The starting design was a nanobody set against a GYD domain-containing protein from an Anaerolineae bacterium. Nothing was measured at the bench: every structure and every outcome here was computed. Residues are numbered sequentially along each chain, without an antibody numbering scheme.

Target sequence: MTRYFVQGTYTAEGVKRLIKDGGSGRQESASQLFAAAGGSLECLYFSSVGPSYYIIIDMPDKESAMAIAATGVVNGTITVDQVVELLTPVEMDEAIKKTPLYHSLEK

Starting nanobody: QVQLQESGGGLVQAGGSLRLSCTYSGQTSSILLLGWFRQAPGKERETVATIGTSIPLIQYADAVKGRFTISRDNAKDTVYLEMNSLKPEDTAVYYCASVNLNRGNTFHVNWGQGTQVTVSS

Backbone model:
Amino acid sequence: MTRYFVQGTYTAEGVKRLIKDGGSGRQESASQLFAAAGGSLECLYFSSVGPSYYIIIDMPDKESAMAIAATGVVNGTITVDQVVELLTPVEMDEAIKKTPLYHSLEK
Amino acid sequence: QVQLQESGGGLVQAGGSLRLSCTYSGQTSSILLLGWFRQAPGKERETVATIGTSIPLIQYADAVKGRFTISRDNAKDTVYLEMNSLKPEDTAVYYCASVNLNRGNTFHVNWGQGTQVTVSS
């Protein structure tokens, strides 16, 4: 399981759907969708000043995370603007132990 | 990128069945999602069904649940839409599409040319 931060934007059609469902309704439906793909929605926030959304999700792999996003993209409701793989502080401690052996060779 | 070609459309009586096929080729290893979409005259294109390639994610529009089934045959690079209990309101041009993941975590959607389905009352 890997944690991802995703930031994106609702399209005009996406905003219409969001108004209809509500923010809490969107959270519930998104939680069910990520759970169906073998992951979970950790949190969902909306921008107070624009149509941006921000989520943290826990997914089996990056392809699974992107497959969920692809559904919204193809339905014309969202864009995906940024995807960042995250580490917890403990995971960062483990990554530090591996740094000279690992990171520069994976590019 | 990905090329998609639909087949299997036609004229059918209400209550009838059709199976649409879509073959895809090109950079197929980067496909995340395949789907069927439709556009009736004077309406916007709408999602009918989608299927994930790596994860067991299948979704249907409410209007087609229980009547339509999406499936894939990986050996033939083909996605199907089995349409049963067809209604006149299912009349549309049906499009196949793929969503591919590009470098930089961006999406690219590839569309087929479409196949006409006409359901007479």
């Amino acid at each position: 399981m890997t944690r991802y931060f995703v930031q994106g934007t609702y399209t005009a059609e996406g905003v219409k759907r969001l108004i209809k469902d509500g923010g809490s309704g969107r959270q519930e439906s998104a939680s069910q969708l990520f759970a169906a793909a073998g992951g979970s929605l950790e949190c969902l926030y909306f921008s107070s000043v624009g149509p941006s959304y921000y989520i943290i999700i826990d997914m089996p792999d990056k392809e699974s995370a992107m497959a969920i996003a692809a559904t919204g993209v193809v339905n014309g409701t969202i864009t995906v603007d940024q995807v960042v793989e995250l580490l917890t502080p403990v995971e960062m401690d483990e990554a530090i132990k591996k740094t000279p052996l690992y990171h520069s060779l994976e590019k | 990128q990905v090329q998609l070609q639909e087949s299997g459309g036609g004229l059918v009586q209400a209550g009838g069945s059709l199976r649409l096929s879509c073959t895809y080729s090109g950079q197929t290893s980067s496909i995340l999602l395949l789907g069927w979409f439709r556009q009736a005259p004077g309406k916007e294109r709408e999602t009918v069904a989608t299927i994930g390639t790596s994860i067991p994610l299948i979704q249907y529009a409410d209007a087609v649940k229980g009547r339509f089934t999406i499936s894939r045959d990986n050996a033939k690079d083909t996605v199907y839409l089995e349409m049963n209990s067809l209604k006149p309101e299912d009349t549309a041009v049906y499009y196949c599409a793929s969503v591919n993941l590009n470098r930089g975590n961006t999406f690219h959607v590839n569309w087929g040319q479409g196949t006409q389905v006409t359901v007479s009352s």

The nanobody sat mainly on a helical stretch of the target, from Lys62 to Asn75, rich in small and nonpolar side chains. In CDR1, its Leu32 lay against target Met66 and Ala67, and its Leu33 against Ala70 and Thr71. In CDR2, Ile55 met target Ser64 and Ala67, while Leu57 met Ile68.

CDR3 placed Val99 on target Ala70 and Val74, Leu101 on Met66, and Phe107 among Met66, Ala69, Ala70, Val73 and Val80. Its Asn105 hydrogen-bonded to target Lys62. From the framework, Phe37 rested on target Val74 and Thr47 hydrogen-bonded to Asn75. Each design below was made from, and compared with, the best so far, called the current lead.

Swapping binder Leu57 to Asn made the modelled interaction much weaker. Leucine had covered target Ile68, whereas the variant could not be placed reliably. Asparagine is similar in size but polar, so the likely problem was an amide on a surface that offered it little hydrogen bonding.

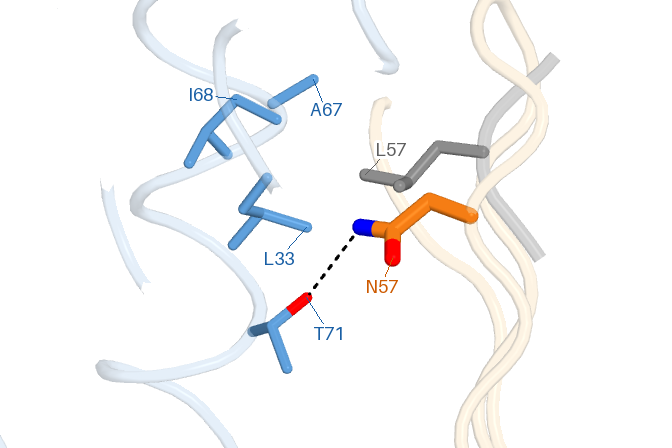
Leu57 to Asn near target Leu33, Ala67, Ile68 and Thr71, with the old side chain gray, the new one orange and target residues blue. Dashes in these pictures mark polar contacts in a single prediction; the discussion ignores those that don't recur across predictions.

With binder Leu33 changed to Met, the design ranked worse. The leucine's fit against target Ala70 and Thr71 gave way to an uncertain pose. Methionine is also hydrophobic, but longer and more flexible, and may have suited this close approach to the helix less well.

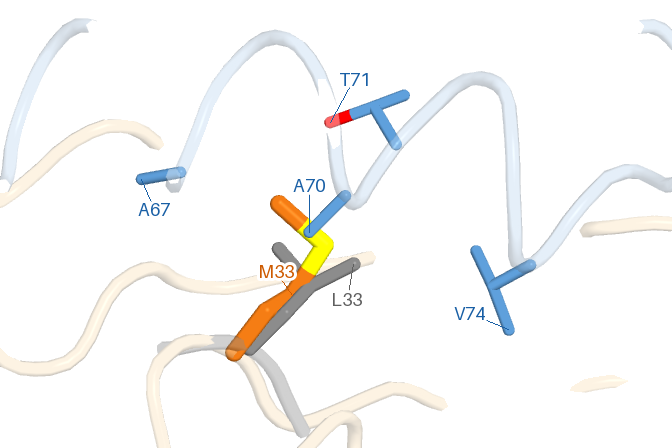
Leu33 to Met beside target Ala67, Ala70, Thr71 and Val74.

Predicted affinity fell when binder Asn105 became Ala. The hydrogen bond to target Lys62 disappeared, and the alanine only grazed Lys62 and Met66. A new contact between binder Leu57 and target Leu33 did not make up the difference, which suggested that a polar partner for the lysine was useful.

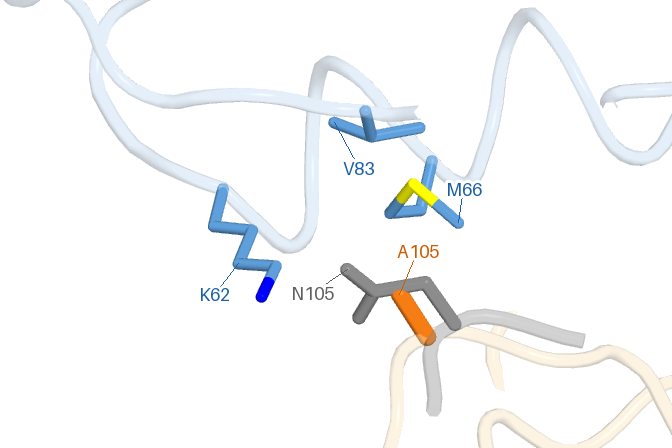
Asn105 to Ala with target Lys62, Met66 and Val83.

The swap of binder Leu32 to Phe was predicted to be severely damaging. Leucine had nestled against target Met66 and Ala67, and no dependable pose emerged with phenylalanine. A rigid aromatic ring may have needed more room than this spot allowed.

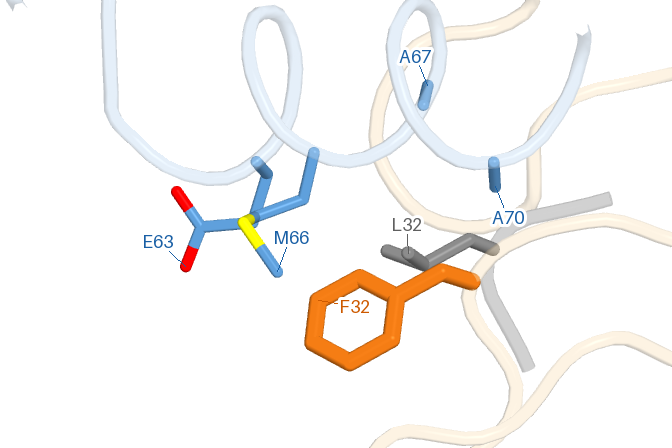
Leu32 to Phe facing target Glu63, Met66, Ala67 and Ala70.

Changing binder Phe107 to Leu strengthened the modelled interaction, and this design became the current lead. Leucine reached the same target residues as the ring had: Met66, Ala69, Ala70, Val73 and Val80. Elsewhere, binder Leu57 eased away from target Ile68. The contacts alone did not explain the gain, though a smaller aliphatic side chain may have settled more comfortably into the nonpolar patch.

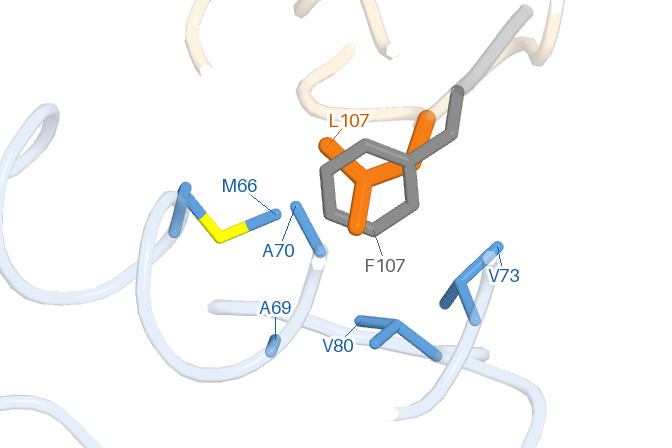
Phe107 to Leu among target Met66, Ala69, Ala70, Val73 and Val80.

The next design combined binder Leu32 to Asp with Gln59 to Asn, and it ranked far worse. In the current lead, Leu32 lay against target Glu63, Met66 and Ala67, while Gln59 in CDR2 just brushed target Leu33 and Thr71. The variant had no trustworthy pose. Putting a negative charge on nonpolar surface beside a glutamate was a plausible cause, but the two swaps were not separated.

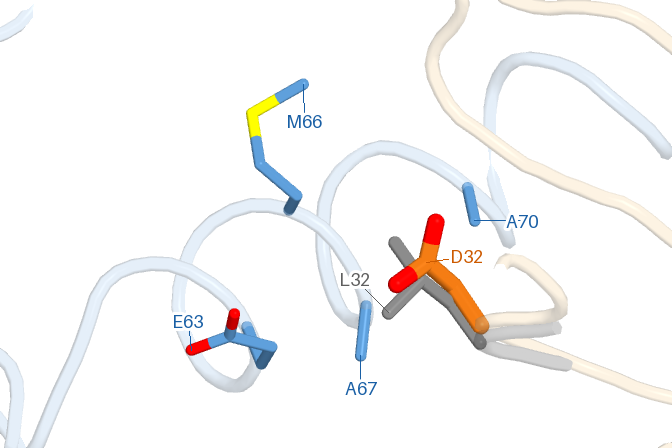
Leu32 to Asp, laid onto the earlier design's pose, with target Glu63, Met66, Ala67 and Ala70.

Binder Ser54 to Thr, together with Ile55 to Leu, lowered predicted affinity. Serine had skimmed target Glu63, Ser64 and Ala67, whereas threonine held no consistent contact. Leu55 kept the isoleucine's contacts with target Ser64 and Ala67 and added Ala37. Both swaps changed the branching next to the backbone and might have altered how CDR2 sat, but neither could be singled out.

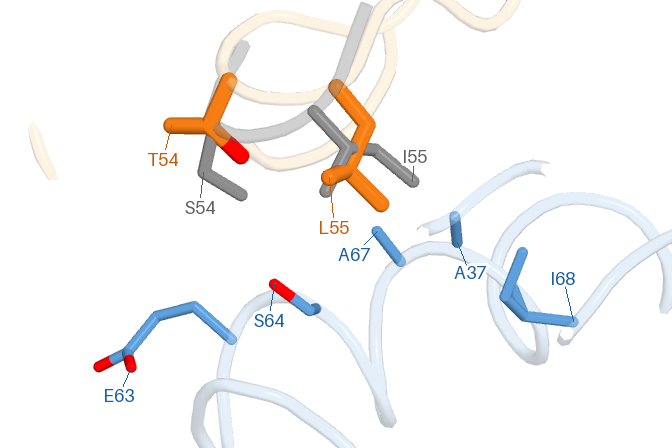
Ser54 to Thr and Ile55 to Leu near target Ala37, Glu63, Ser64, Ala67 and Ile68.

A design with binder Val99 to Pro and Leu107 to Pro gave a much weaker modelled interaction. Valine had covered target Ala70 and Val74, and leucine the patch running from Met66 to Val80. With the prolines, the complex could not be modelled with confidence. Proline restricts the backbone and lacks an amide hydrogen, so either swap could have distorted CDR3 as well as removing packing.

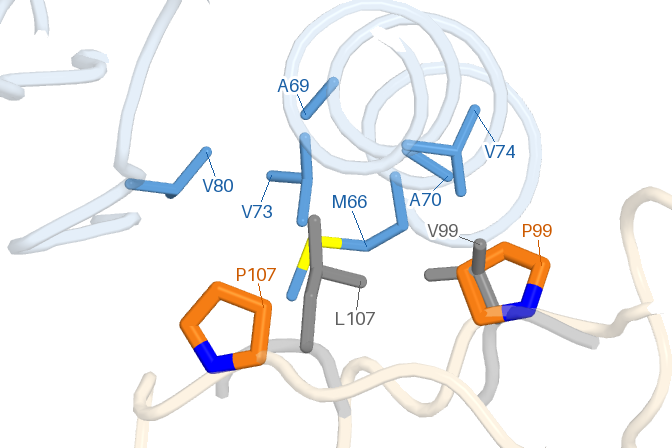
Val99 to Pro and Leu107 to Pro with target Met66, Ala69, Ala70, Val73, Val74 and Val80.

Predicted affinity dropped sharply with binder Ile55 to Val plus Leu107 to Arg. The isoleucine had rested on target Ser64 and Ala67, and the leucine in its nonpolar patch, but no reliable placement was found for the variant. On chemical grounds arginine was the likelier cause, since the patch offered nothing to balance its charge. This design alone could not establish that.

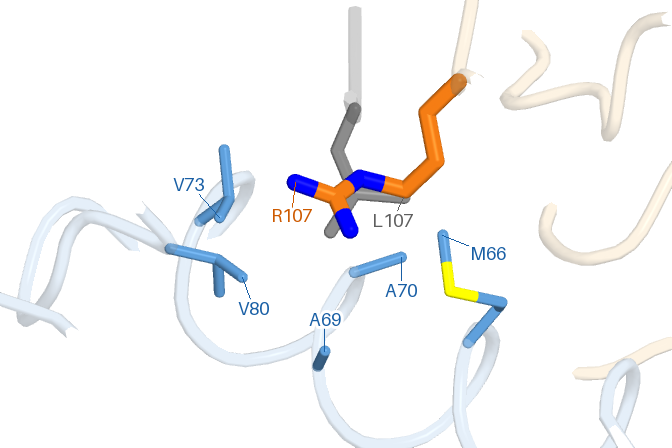
Leu107 to Arg against target Met66, Ala69, Ala70, Val73 and Val80.

The swap of binder Ser54 to Lys was predicted to be advantageous and joined Leu107 in the current lead. Where serine had only skimmed the surface, lysine lay against target Glu63, and neighbouring Ile55 gained a contact with target Ala37. The longer side chain probably helped by adding contact and bringing positive charge near the glutamate.

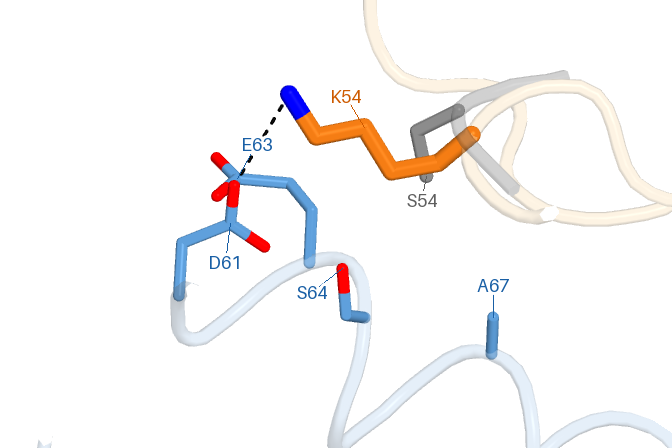
Ser54 to Lys near target Asp61, Glu63, Ser64 and Ala67.

Pairing binder Leu33 to Met with Leu57 to Met produced a design that ranked worse. Met33 kept the leucine's contacts with target Ala70 and Thr71. Met57 settled on target Ile68, where Leu57 had only lightly touched target Leu33, Ile68 and Thr71. These contacts gave no clear reason for the decline, but Met33 had also fared worse alone, so it may have contributed here.

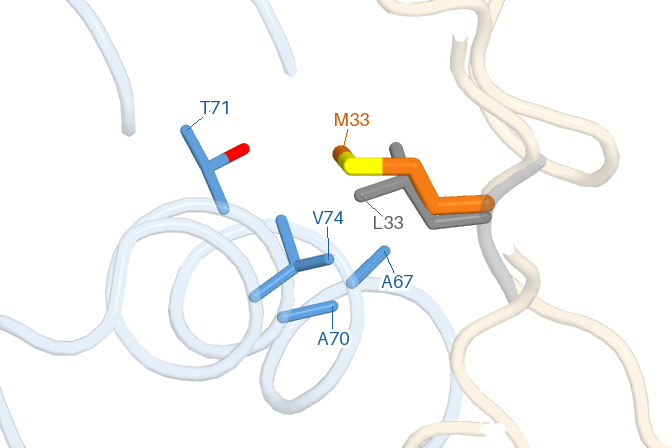
Leu33 to Met with target Ala67, Ala70, Thr71 and Val74.

On its own, binder Ile55 to Val was predicted to be tolerated, and the current lead stayed in place. Valine, one carbon shorter, kept target Ala37, Ser64 and Ala67 but lost Ile68. That contact therefore seemed dispensable, and the result pointed further toward Arg107 as the cause of the earlier drop.

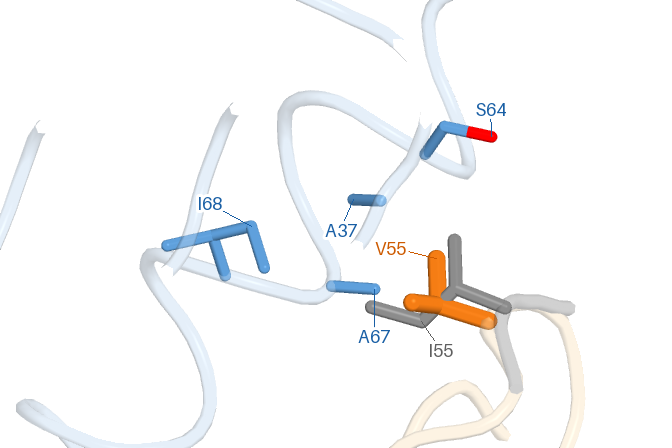
Ile55 to Val beside target Ala37, Ser64, Ala67 and Ile68.

Predicted affinity rose with binder Leu33 to Val and Asn105 to Asp, and both swaps entered the current lead. Valine kept target Ala70 and let go of Thr71, while binder Leu32 picked up Ala70. At position 105, the hydrogen bond to target Lys62 became a salt bridge. Charge pairing and a more compact fit against the helix were both reasonable explanations, and no design separated them.

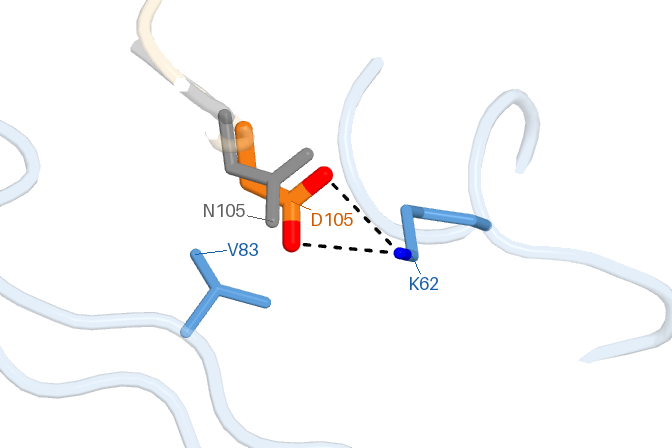
Asn105 to Asp with target Lys62 and Val83.

Binder Gly52 to Thr, made with Ile55 to Val, left the ranking about the same, so neither was kept. Glycine had made no lasting contact, and threonine only grazed target Ala67 and Thr71. Val55 held target Ala37 and Ser64 but gave up Ala67 and Ile68. This part of CDR2 apparently had some room for variation.

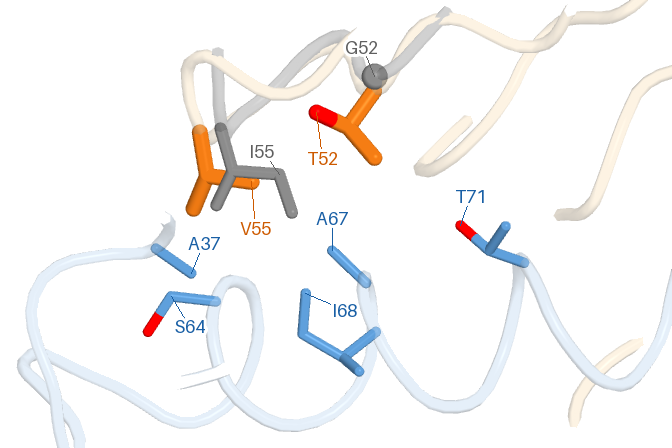
Gly52 to Thr and Ile55 to Val near target Ala37, Ser64, Ala67, Ile68 and Thr71.

Binder Ile55 to Val was then tried alone in the lead carrying Val33 and Asp105, and the modelled interaction hardly changed. Valine again retained target Ala37, Ser64 and Ala67 while losing Ile68. Isoleucine stayed, although either of these similarly branched side chains seemed to serve.

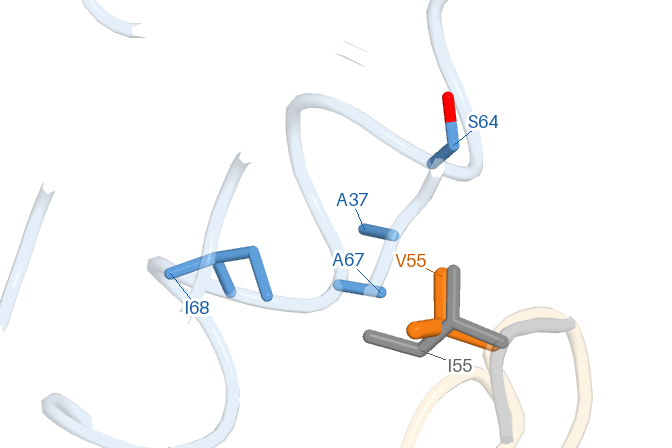
Ile55 to Val with target Ala37, Ser64, Ala67 and Ile68.

The combination of binder Leu57 to Ile and Arg103 to Pro was predicted to be neutral and was not carried forward. Leucine had rested on target Leu33, and isoleucine extended this to Ala36 and Ala37. Position 103 in CDR3 stayed clear of the target with either residue. The broader contact brought no evident net gain.

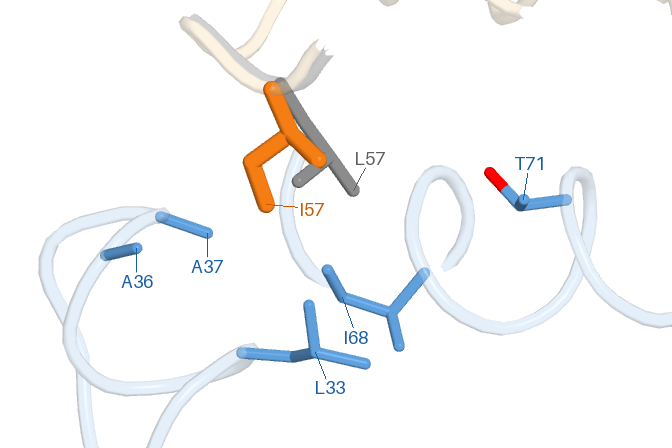
Leu57 to Ile near target Leu33, Ala36, Ala37, Ile68 and Thr71.

With binder Asn102 swapped to Leu, predicted affinity held roughly level, and the current lead was unchanged. Neither side chain at this CDR3 position engaged the target consistently, so the added hydrophobic surface presumably had nothing to cover.

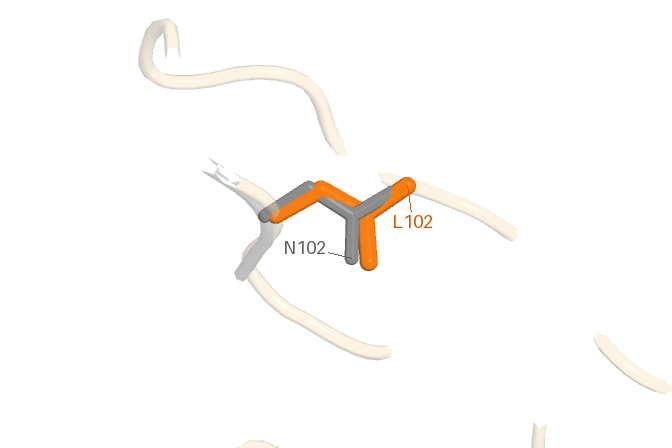
Asn102 to Leu, with no target residue close enough to be drawn.

The best design overall carried Leu33 to Val, Ser54 to Lys, Asn105 to Asp and Phe107 to Leu. It ranked far better than the start, and its interface was predicted with confidence. In this model, binder Lys54 formed a salt bridge with target Glu63, next to the one between binder Asp105 and target Lys62.

Final nanobody: QVQLQESGGGLVQAGGSLRLSCTYSGQTSSILVLGWFRQAPGKERETVATIGTKIPLIQYADAVKGRFTISRDNAKDTVYLEMNSLKPEDTAVYYCASVNLNRGDTLHVNWGQGTQVTVSS

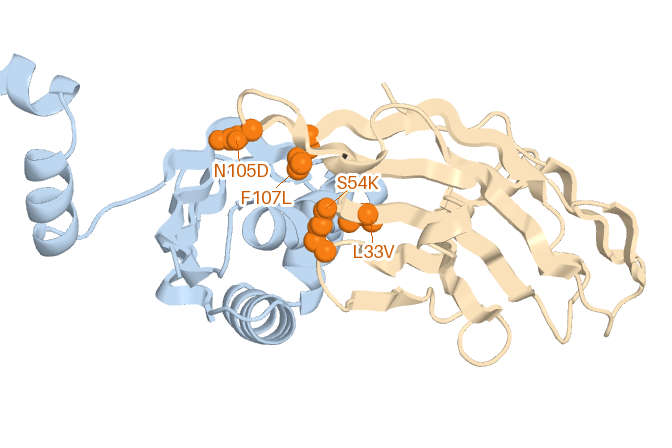
The whole final complex, with the target pale blue, the binder pale orange and the side chains that differ from the start as orange spheres.

For this target, the predictions favored compact aliphatic side chains over the helix face from Met66 to Val74. Binder Leu32 and Leu107 were central, with Val33, Val99 and Leu101 filling in around them. Framework Phe37 and Thr47 kept their contacts with target Val74 and Asn75, though they were never varied. In CDR2, position 55 accepted isoleucine or valine, and position 57 did best with leucine or isoleucine. At the charged end of the helix, the favored arrangement was complementary: lysine at binder 54 for target Glu63, and aspartate at binder 105, tested only alongside Val33, for target Lys62.

The predictions argued against phenylalanine at binder 32, methionine at 33, asparagine at 57 and alanine at 105. From paired swaps, and so less certainly, they also argued against charge at 32 or 107 and proline at 99 or 107. The pattern they favored was a close-fitting nonpolar centre, with charges kept to the edge where opposite charges on the target could meet them.